A minibinder for a ribonuclease P protein

The surface covered by the binder was a patch of hydrophobic strand and helix side chains, bordered by loops rich in lysine and arginine. It belonged to the ribonuclease P protein component of an unclassified member of the Porticoccaceae.

Target sequence: MPGAAFGKNRRLLKSSDYTEVFDNNSVRVAHPNLLILSQPNGTETSRLGLVIGKKNVPTAVARNKIKRVVRETFRLTELPVAVDLVFLARKDLGKLSSAELAALIRQSWGRLTARLNKEINRDA

Starting binder, 77 residues: EEYLFIDIGGEVVIPIRVLPLPNGRALVTLWKFYDKGRVETKTKEVPLTKPPIELAKEVLREYGFNPDDNVEAIEFD

Structure prediction before any mutation:
Amino acid sequence: MPGAAFGKNRRLLKSSDYTEVFDNNSVRVAHPNLLILSQPNGTETSRLGLVIGKKNVPTAVARNKIKRVVRETFRLTELPVAVDLVFLARKDLGKLSSAELAALIRQSWGRLTARLNKEINRDA
Amino acid sequence: EEYLFIDIGGEVVIPIRVLPLPNGRALVTLWKFYDKGRVETKTKEVPLTKPPIELAKEVLREYGFNPDDNVEAIEFD
């Protein structure tokens, strides 16, 4: 159970964690239904913050499904550097089927990984 | 203590911070995320005479948005 749960050390827990990412994100993934903002955090553990609003995703069932899929796939994704990351739901994300949602989110982690690798290699 | 909100207006996502200041005022910051990921940041100091969510809405209106019921608190979990 603890191994399946998304622990506090994997979460952005306070307002300043979010605003730091809003101000300083260096690697982004944009899609019509979502936005991912990220910043390397200088540690060994990536942390995730979620912004899934009622206007963009009207039902609680859909919002909870999105949270679960994002957390599970994030936990299983091995990024080349630890980041603080904010996932923001945009219009119509909740209208995707479960299969479409999972595919889009996994694709988005892939895009993030590629962009993080590119950023690391630029400074090498 | 700071308060975080988000205006969720379809294709544009605007996180908003309201930071109370000691002098009975508040600092309101907005992050407007454009297509292609460009971010525009605006900050305004206003009197702290209303609940923070209402202050956030006022500043949004000044920048040309109609917040109505689109602004909500960011939940931490």

All structures and outcomes here were computed rather than measured. Each design was made from the best one so far, the incumbent, and compared with it. Residues belong to the binder unless identified as the target's.

The first design combined L4Q, I6F and P15V. In the first strand, L4 lay against target S15, Y18 and T19, and I6 against target V51; in the second, P15 met target F22. Relative to the incumbent, the edits weakened the predicted interaction. V15 kept its partner, but Q4 and F6 disengaged and the binder shifted. Lost hydrophobic packing was a plausible cause.

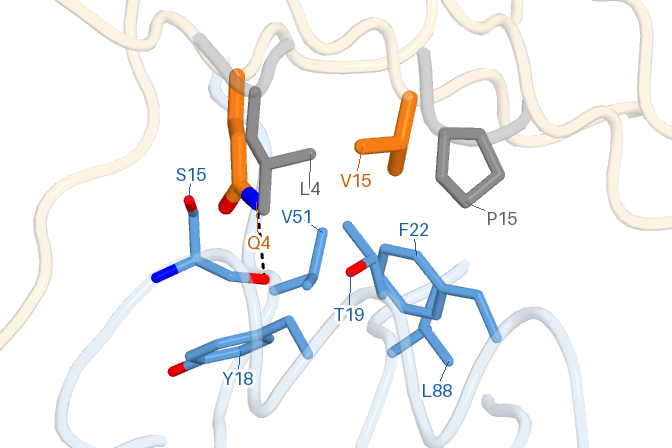
L4Q and P15V near target S15, Y18, T19, F22, V51 and L88, with old side chains gray, new ones orange and target residues blue. Each close-up shows one of several predicted models, with close polar atoms joined by dashes; the text follows the consensus of the predictions, so the two can differ.

F5H changed a first-strand residue that had no settled contact with the target. Predicted affinity declined. Histidine found no partner either, while neighboring L4 left target S15 and T19, so the phenyl ring may have helped position the strand.

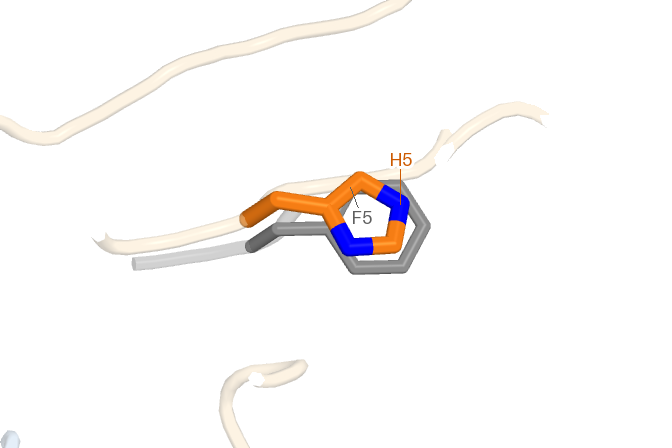
F5H, with no target residue near enough to draw.

L4Q was then tried alone, replacing the leucine beside target S15, Y18 and T19. The edit was computed to be unfavorable. Glutamine formed hydrogen bonds to target S15 and T19, but these apparently did not repay the loss of nonpolar contact with the helix.

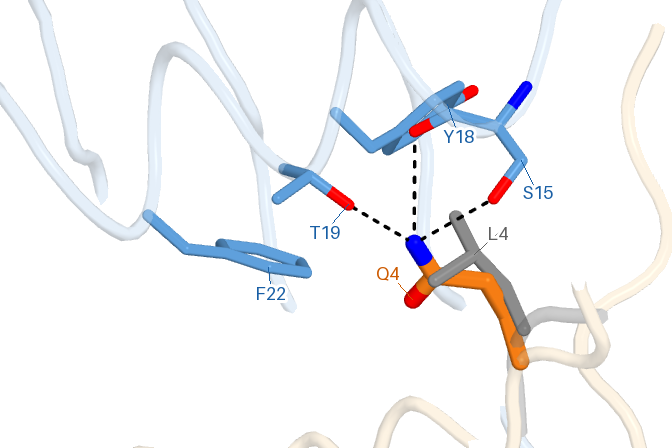
L4Q beside target S15, Y18, T19 and F22.

D77Q replaced the C-terminal aspartate, which formed a salt bridge with target R71. It made the predicted interaction much stronger and was carried forward. The Q77 backbone hydrogen-bonded to target R11 and R71, while its side chain lay against target K67 and bonded to it. The longer, neutral residue probably seated the terminus better among these basic groups.

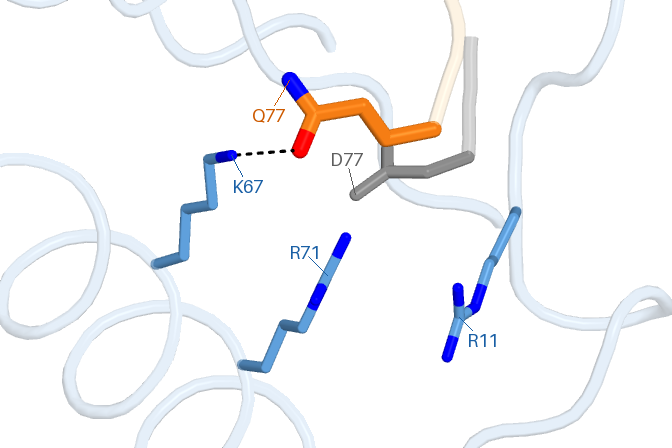
D77Q among target R11, K67 and R71.

W31F, V39A and F76I came together. W31, in the third strand, touched target T19 and F22 and hydrogen-bonded to target D23; V39, in the fourth, met target R28; and F76, in the tail, covered target L13, K14, S15 and Y18. Modelled affinity improved, and all three edits were kept. F31 still touched target F22 and D23, A39 only grazed its partner, and I76 preserved the old contacts. Smaller side chains may have eased the fit, although no single edit could be credited.

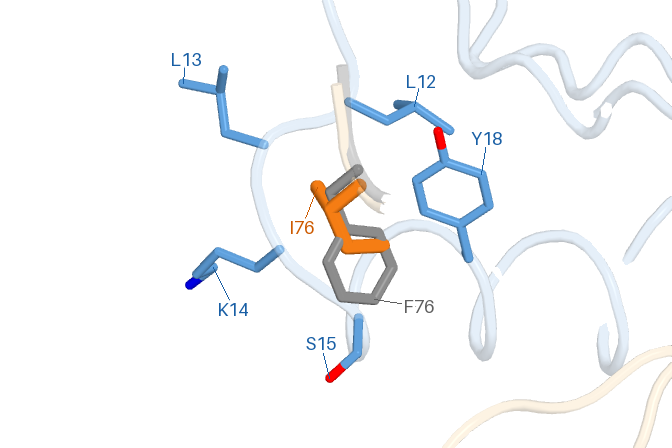
F76I beside target L12, L13, K14, S15 and Y18.

F33D was paired with V71E. From the third strand, F33 spanned target F22, N25, R28, L35 and L37, whereas loop residue V71 only brushed target K55. The pair was predicted to be highly unfavorable. The binder could no longer be placed reliably. A carboxylate facing a largely hydrophobic patch was a likely cause, though V71E may have contributed.

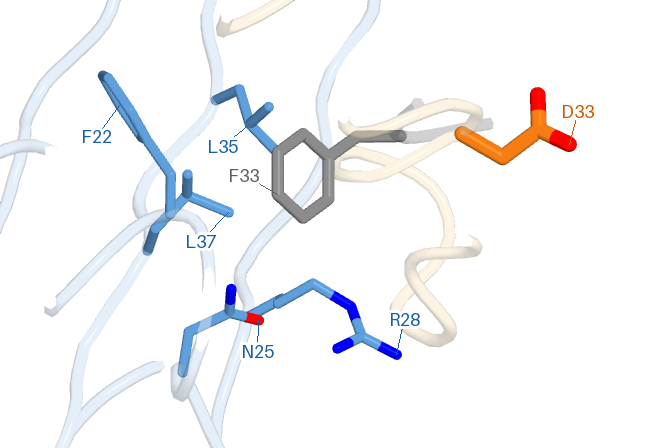
F33D, laid onto the earlier pose, with target F22, N25, R28, L35 and L37.

V13W enlarged a second-strand residue resting on target L35 and R90. The modelled interaction became much weaker. Tryptophan kept both partners and reached target L88, but E2 lost hydrogen bonds to target S15 and T19, and I8 stopped packing against target R90. The bulky ring seemed to gain local contact by disturbing the fit elsewhere.

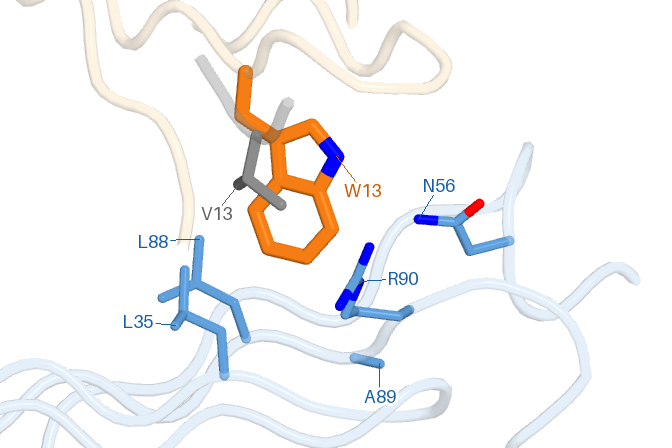
V13W near target L35, N56, L88, A89 and R90.

Another design carried D35Y, A39W and I76T. Loop residue D35 formed a salt bridge with target R90, A39 skimmed target R28, and I76 covered target L13, K14, S15 and Y18. Predicted affinity fell steeply. The binder moved, neither new ring found a lasting partner, and T76 scarcely reached target Y18. Losing the ion pair and the tail's packing together plausibly unseated it.

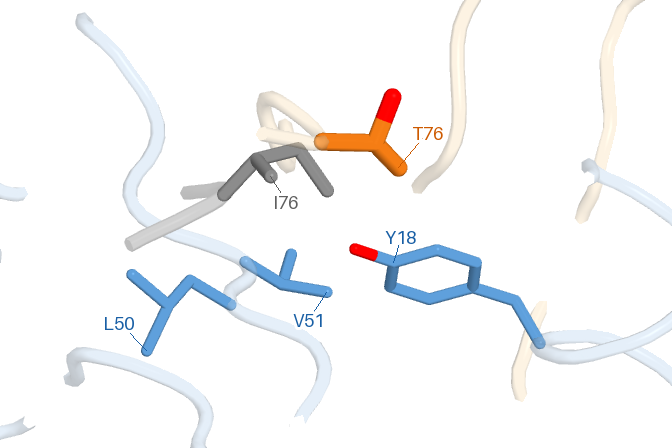
I76T near target Y18, L50 and V51, with the old binder laid onto the new pose.

Y3L and G9P flanked the middle of the first strand, where Y3 had no stable target contact and loop residue G9 lightly touched target R90. The pair was computed to be favorable and joined the incumbent. L3 settled against target S15 and Y18, and P9 against target K91. E1 replaced E2 at target S15, and F5 reached target V51. This suggested that the strand had realigned to present different side chains, an effect that could have come from either edit or both.

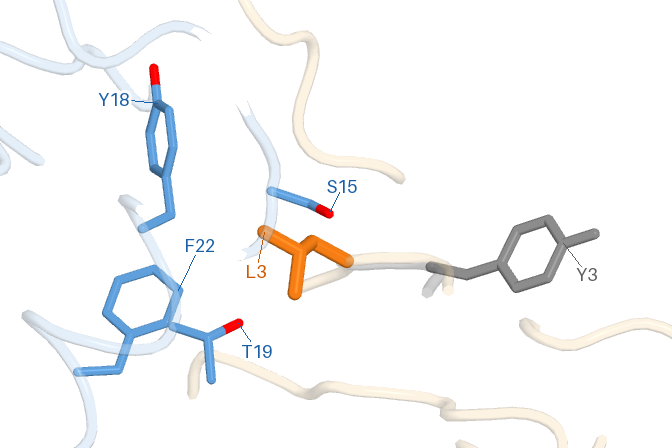
Y3L near target S15, Y18, T19 and F22, with the old binder laid onto the new pose.

E72D shortened a tail residue that touched target G53 and K55 and hydrogen-bonded to the backbone of target K54 and K55. The predicted interaction was neither stronger nor weaker, so the incumbent stayed. Aspartate made the same contacts, suggesting that either length could deliver the carboxylate.

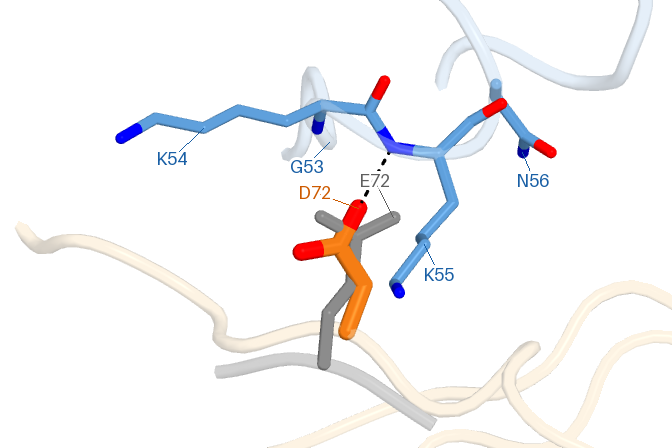
E72D beside target G53, K54, K55 and N56.

F5W and F33I altered two aromatic contacts: F5 now lay on target V51, G53 and L88, and F33 on target F22, N25, R28, L35 and L37. Computed affinity hardly departed from the incumbent's, and neither edit was kept. W5 retained target V51 and L88, and I33 retained target L35 and L37. Continued cover of these hydrophobic strand residues may have sufficed, helped by new contacts elsewhere.

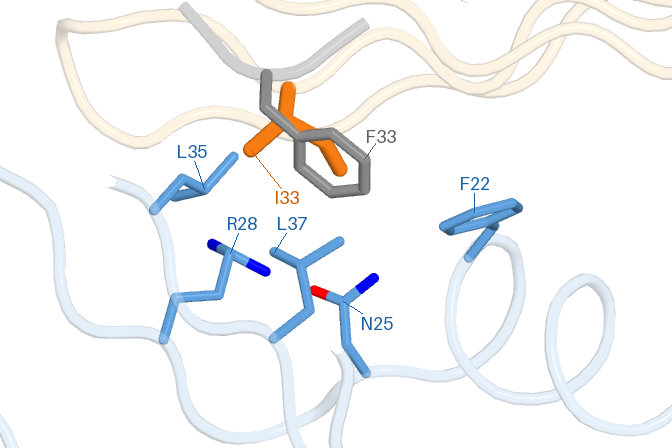
F33I with target F22, N25, R28, L35 and L37.

F33I was tried again at the same patch, with E1D and D7L. E1 hydrogen-bonded to target S15, while first-strand D7 formed a salt bridge with target R90 and bonded to target N56 and the backbone of target K91. The combination was predicted to be strongly unfavorable. D1 and L7 lost their hold, the binder shifted, and I33 kept only target F22. Since F33I had been tolerated alongside F5W, loss of the D7 polar network was a likelier, though unisolated, cause.

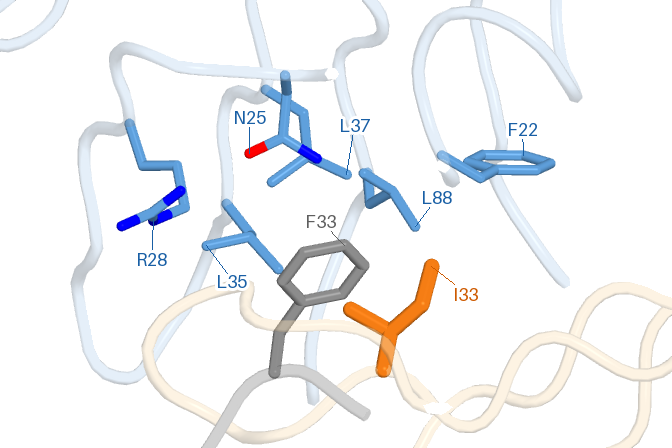
F33I with target F22, N25, R28, L35, L37 and L88.

I74Y changed a tail residue nestled among target Y18, F22 and V51. It made the expected interaction much weaker. Tyrosine left both target rings and lay against target V51 and G53, probably because it was too large for the space isoleucine had filled.

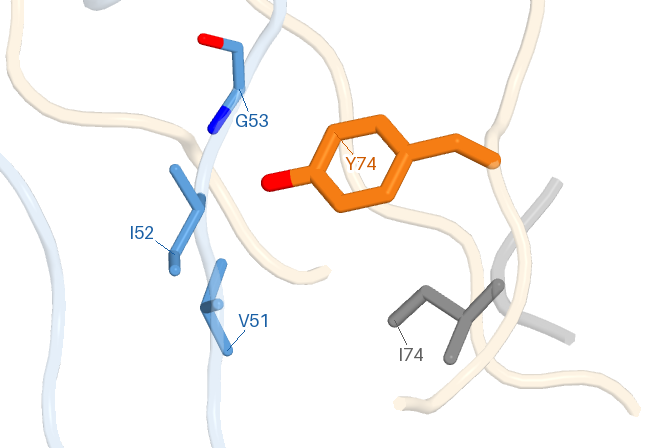
I74Y near target V51, I52 and G53, with the old binder laid onto the new pose.

I76F restored the original residue where isoleucine touched target L13, K14, S15 and Y18. Predicted affinity was essentially unchanged, and I76 stayed. Phenylalanine held all but target L13, so the site appeared to accept either hydrophobic shape.

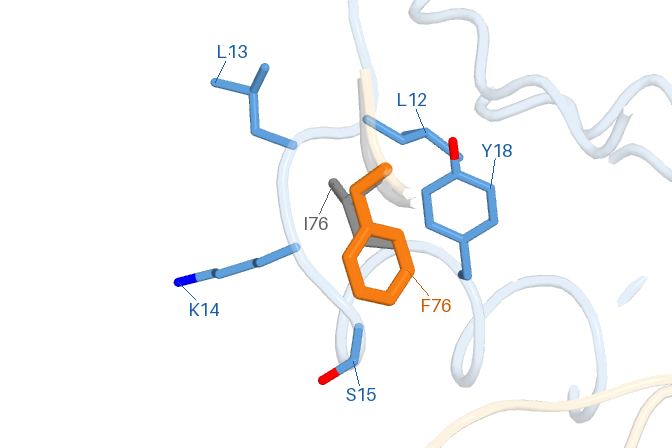
I76F beside target L12, L13, K14, S15 and Y18.

I8R and I74K introduced positive charges. The I8 backbone hydrogen-bonded to target R90, and I74 sat among target Y18, F22 and V51. The pair was modelled as highly unfavorable. R8 made only glancing contact with target R90, and K74 kept only target Y18. Charge in a hydrophobic site and repulsion from the basic surface were both plausible penalties.

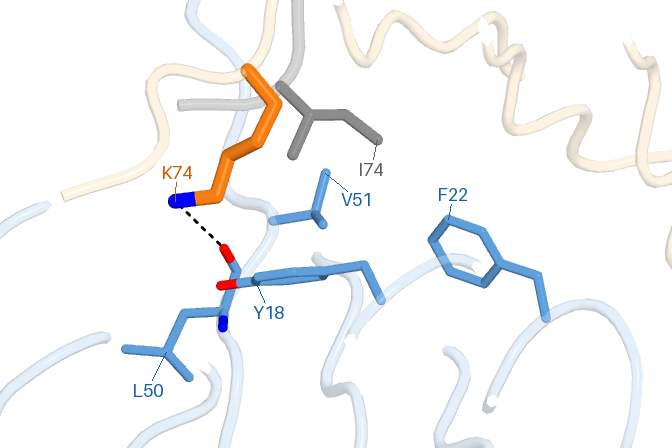
I74K among target Y18, F22, L50 and V51.

R38Q neutralized a fourth-strand residue that just brushed target R28. It left the predicted interaction about as strong as before and was not adopted. Glutamine remained equally peripheral, which probably explained the indifference.

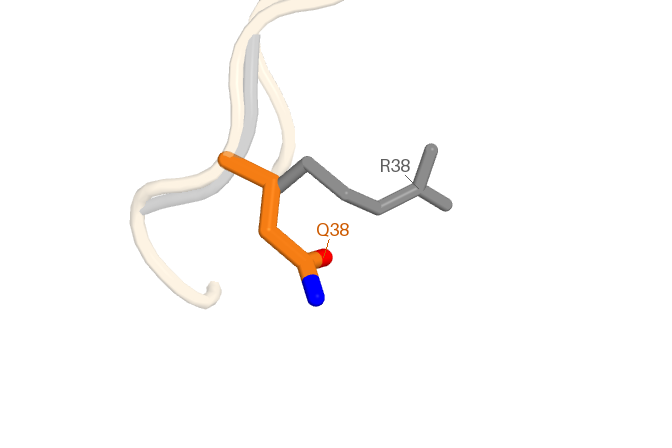
R38Q, with no target residue near enough to draw.

F5P replaced the ring covering target V51, G53 and L88. Computed affinity dropped sharply, and no dependable bound arrangement emerged. Proline offers less hydrophobic surface and lacks a backbone amide hydrogen, so it may have disrupted both the contact and the strand.

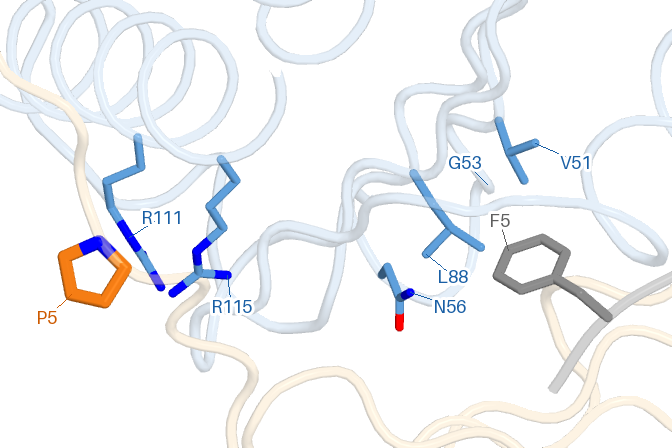
F5P, laid onto the earlier pose, with target V51, G53, N56, L88, R111 and R115.

I8M, V12W and I76Q were combined. I8 bonded through its backbone to target R90, which second-strand V12 grazed, and I76 lay along target L13, K14, S15 and Y18. The prediction was strongly unfavorable. W12 reached target A30 and L35, but M8 lost the backbone bond and Q76 kept only target S15. As in the design containing I76T, a polar residue may have loosened the tail, though neither edit was tested alone.

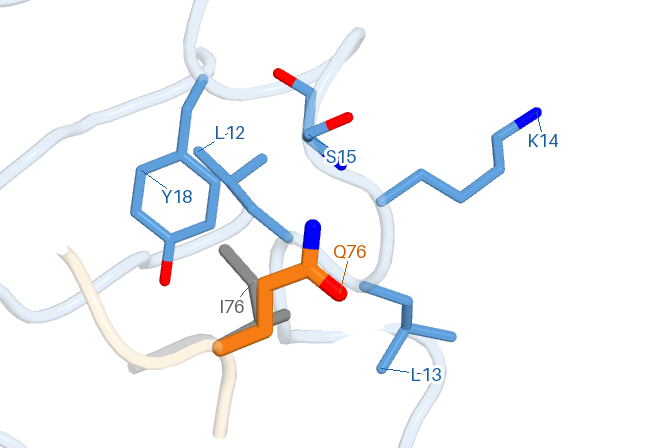
I76Q beside target L12, L13, K14, S15 and Y18.

D35N removed the charge from a loop residue paired with target R90. The modelled interaction became neither stronger nor weaker, and the incumbent stood. Asparagine hydrogen-bonded to the same arginine, apparently an adequate substitute for the salt bridge.

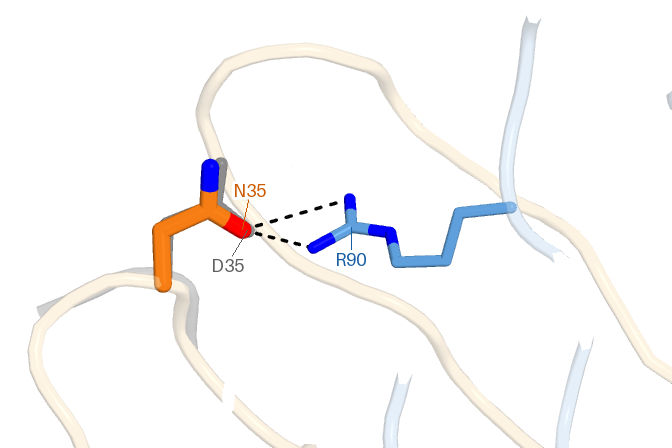
D35N beside target R90.

The best design overall carried Y3L, G9P, W31F, V39A, F76I and D77Q. Its interface was modelled with confidence, and it was predicted to bind far better than the starting binder.

Final sequence: EELLFIDIPGEVVIPIRVLPLPNGRALVTLFKFYDKGRAETKTKEVPLTKPPIELAKEVLREYGFNPDDNVEAIEIQ

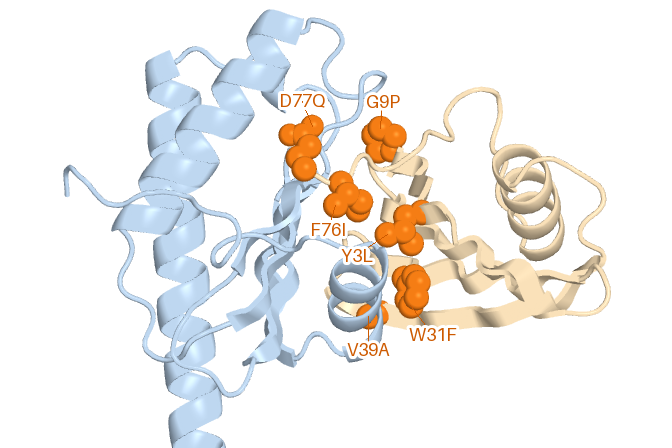
The final complex, with the target pale blue, the binder pale orange and side chains that differ from the start shown as orange spheres.

Against this target, the predictions favored well-fitted hydrophobic side chains at the center: L3 and isoleucine or phenylalanine at position 76 around target Y18, I74 among target Y18, F22 and V51, an aromatic residue at position 5 over target V51 and L88, and compact V13 and a nonpolar residue at position 33 beside target L35. At the basic rim they favored hydrogen-bonding partners: glutamine at position 77, either acid at 72, aspartate or asparagine at 35, and probably aspartate at 7. Placement there seemed to matter more than opposite charge alone. They disfavored large rings at positions 13 and 74 and proline at 5, and, on the evidence of combined edits, charge at 33 or 74 and polar side chains at 76.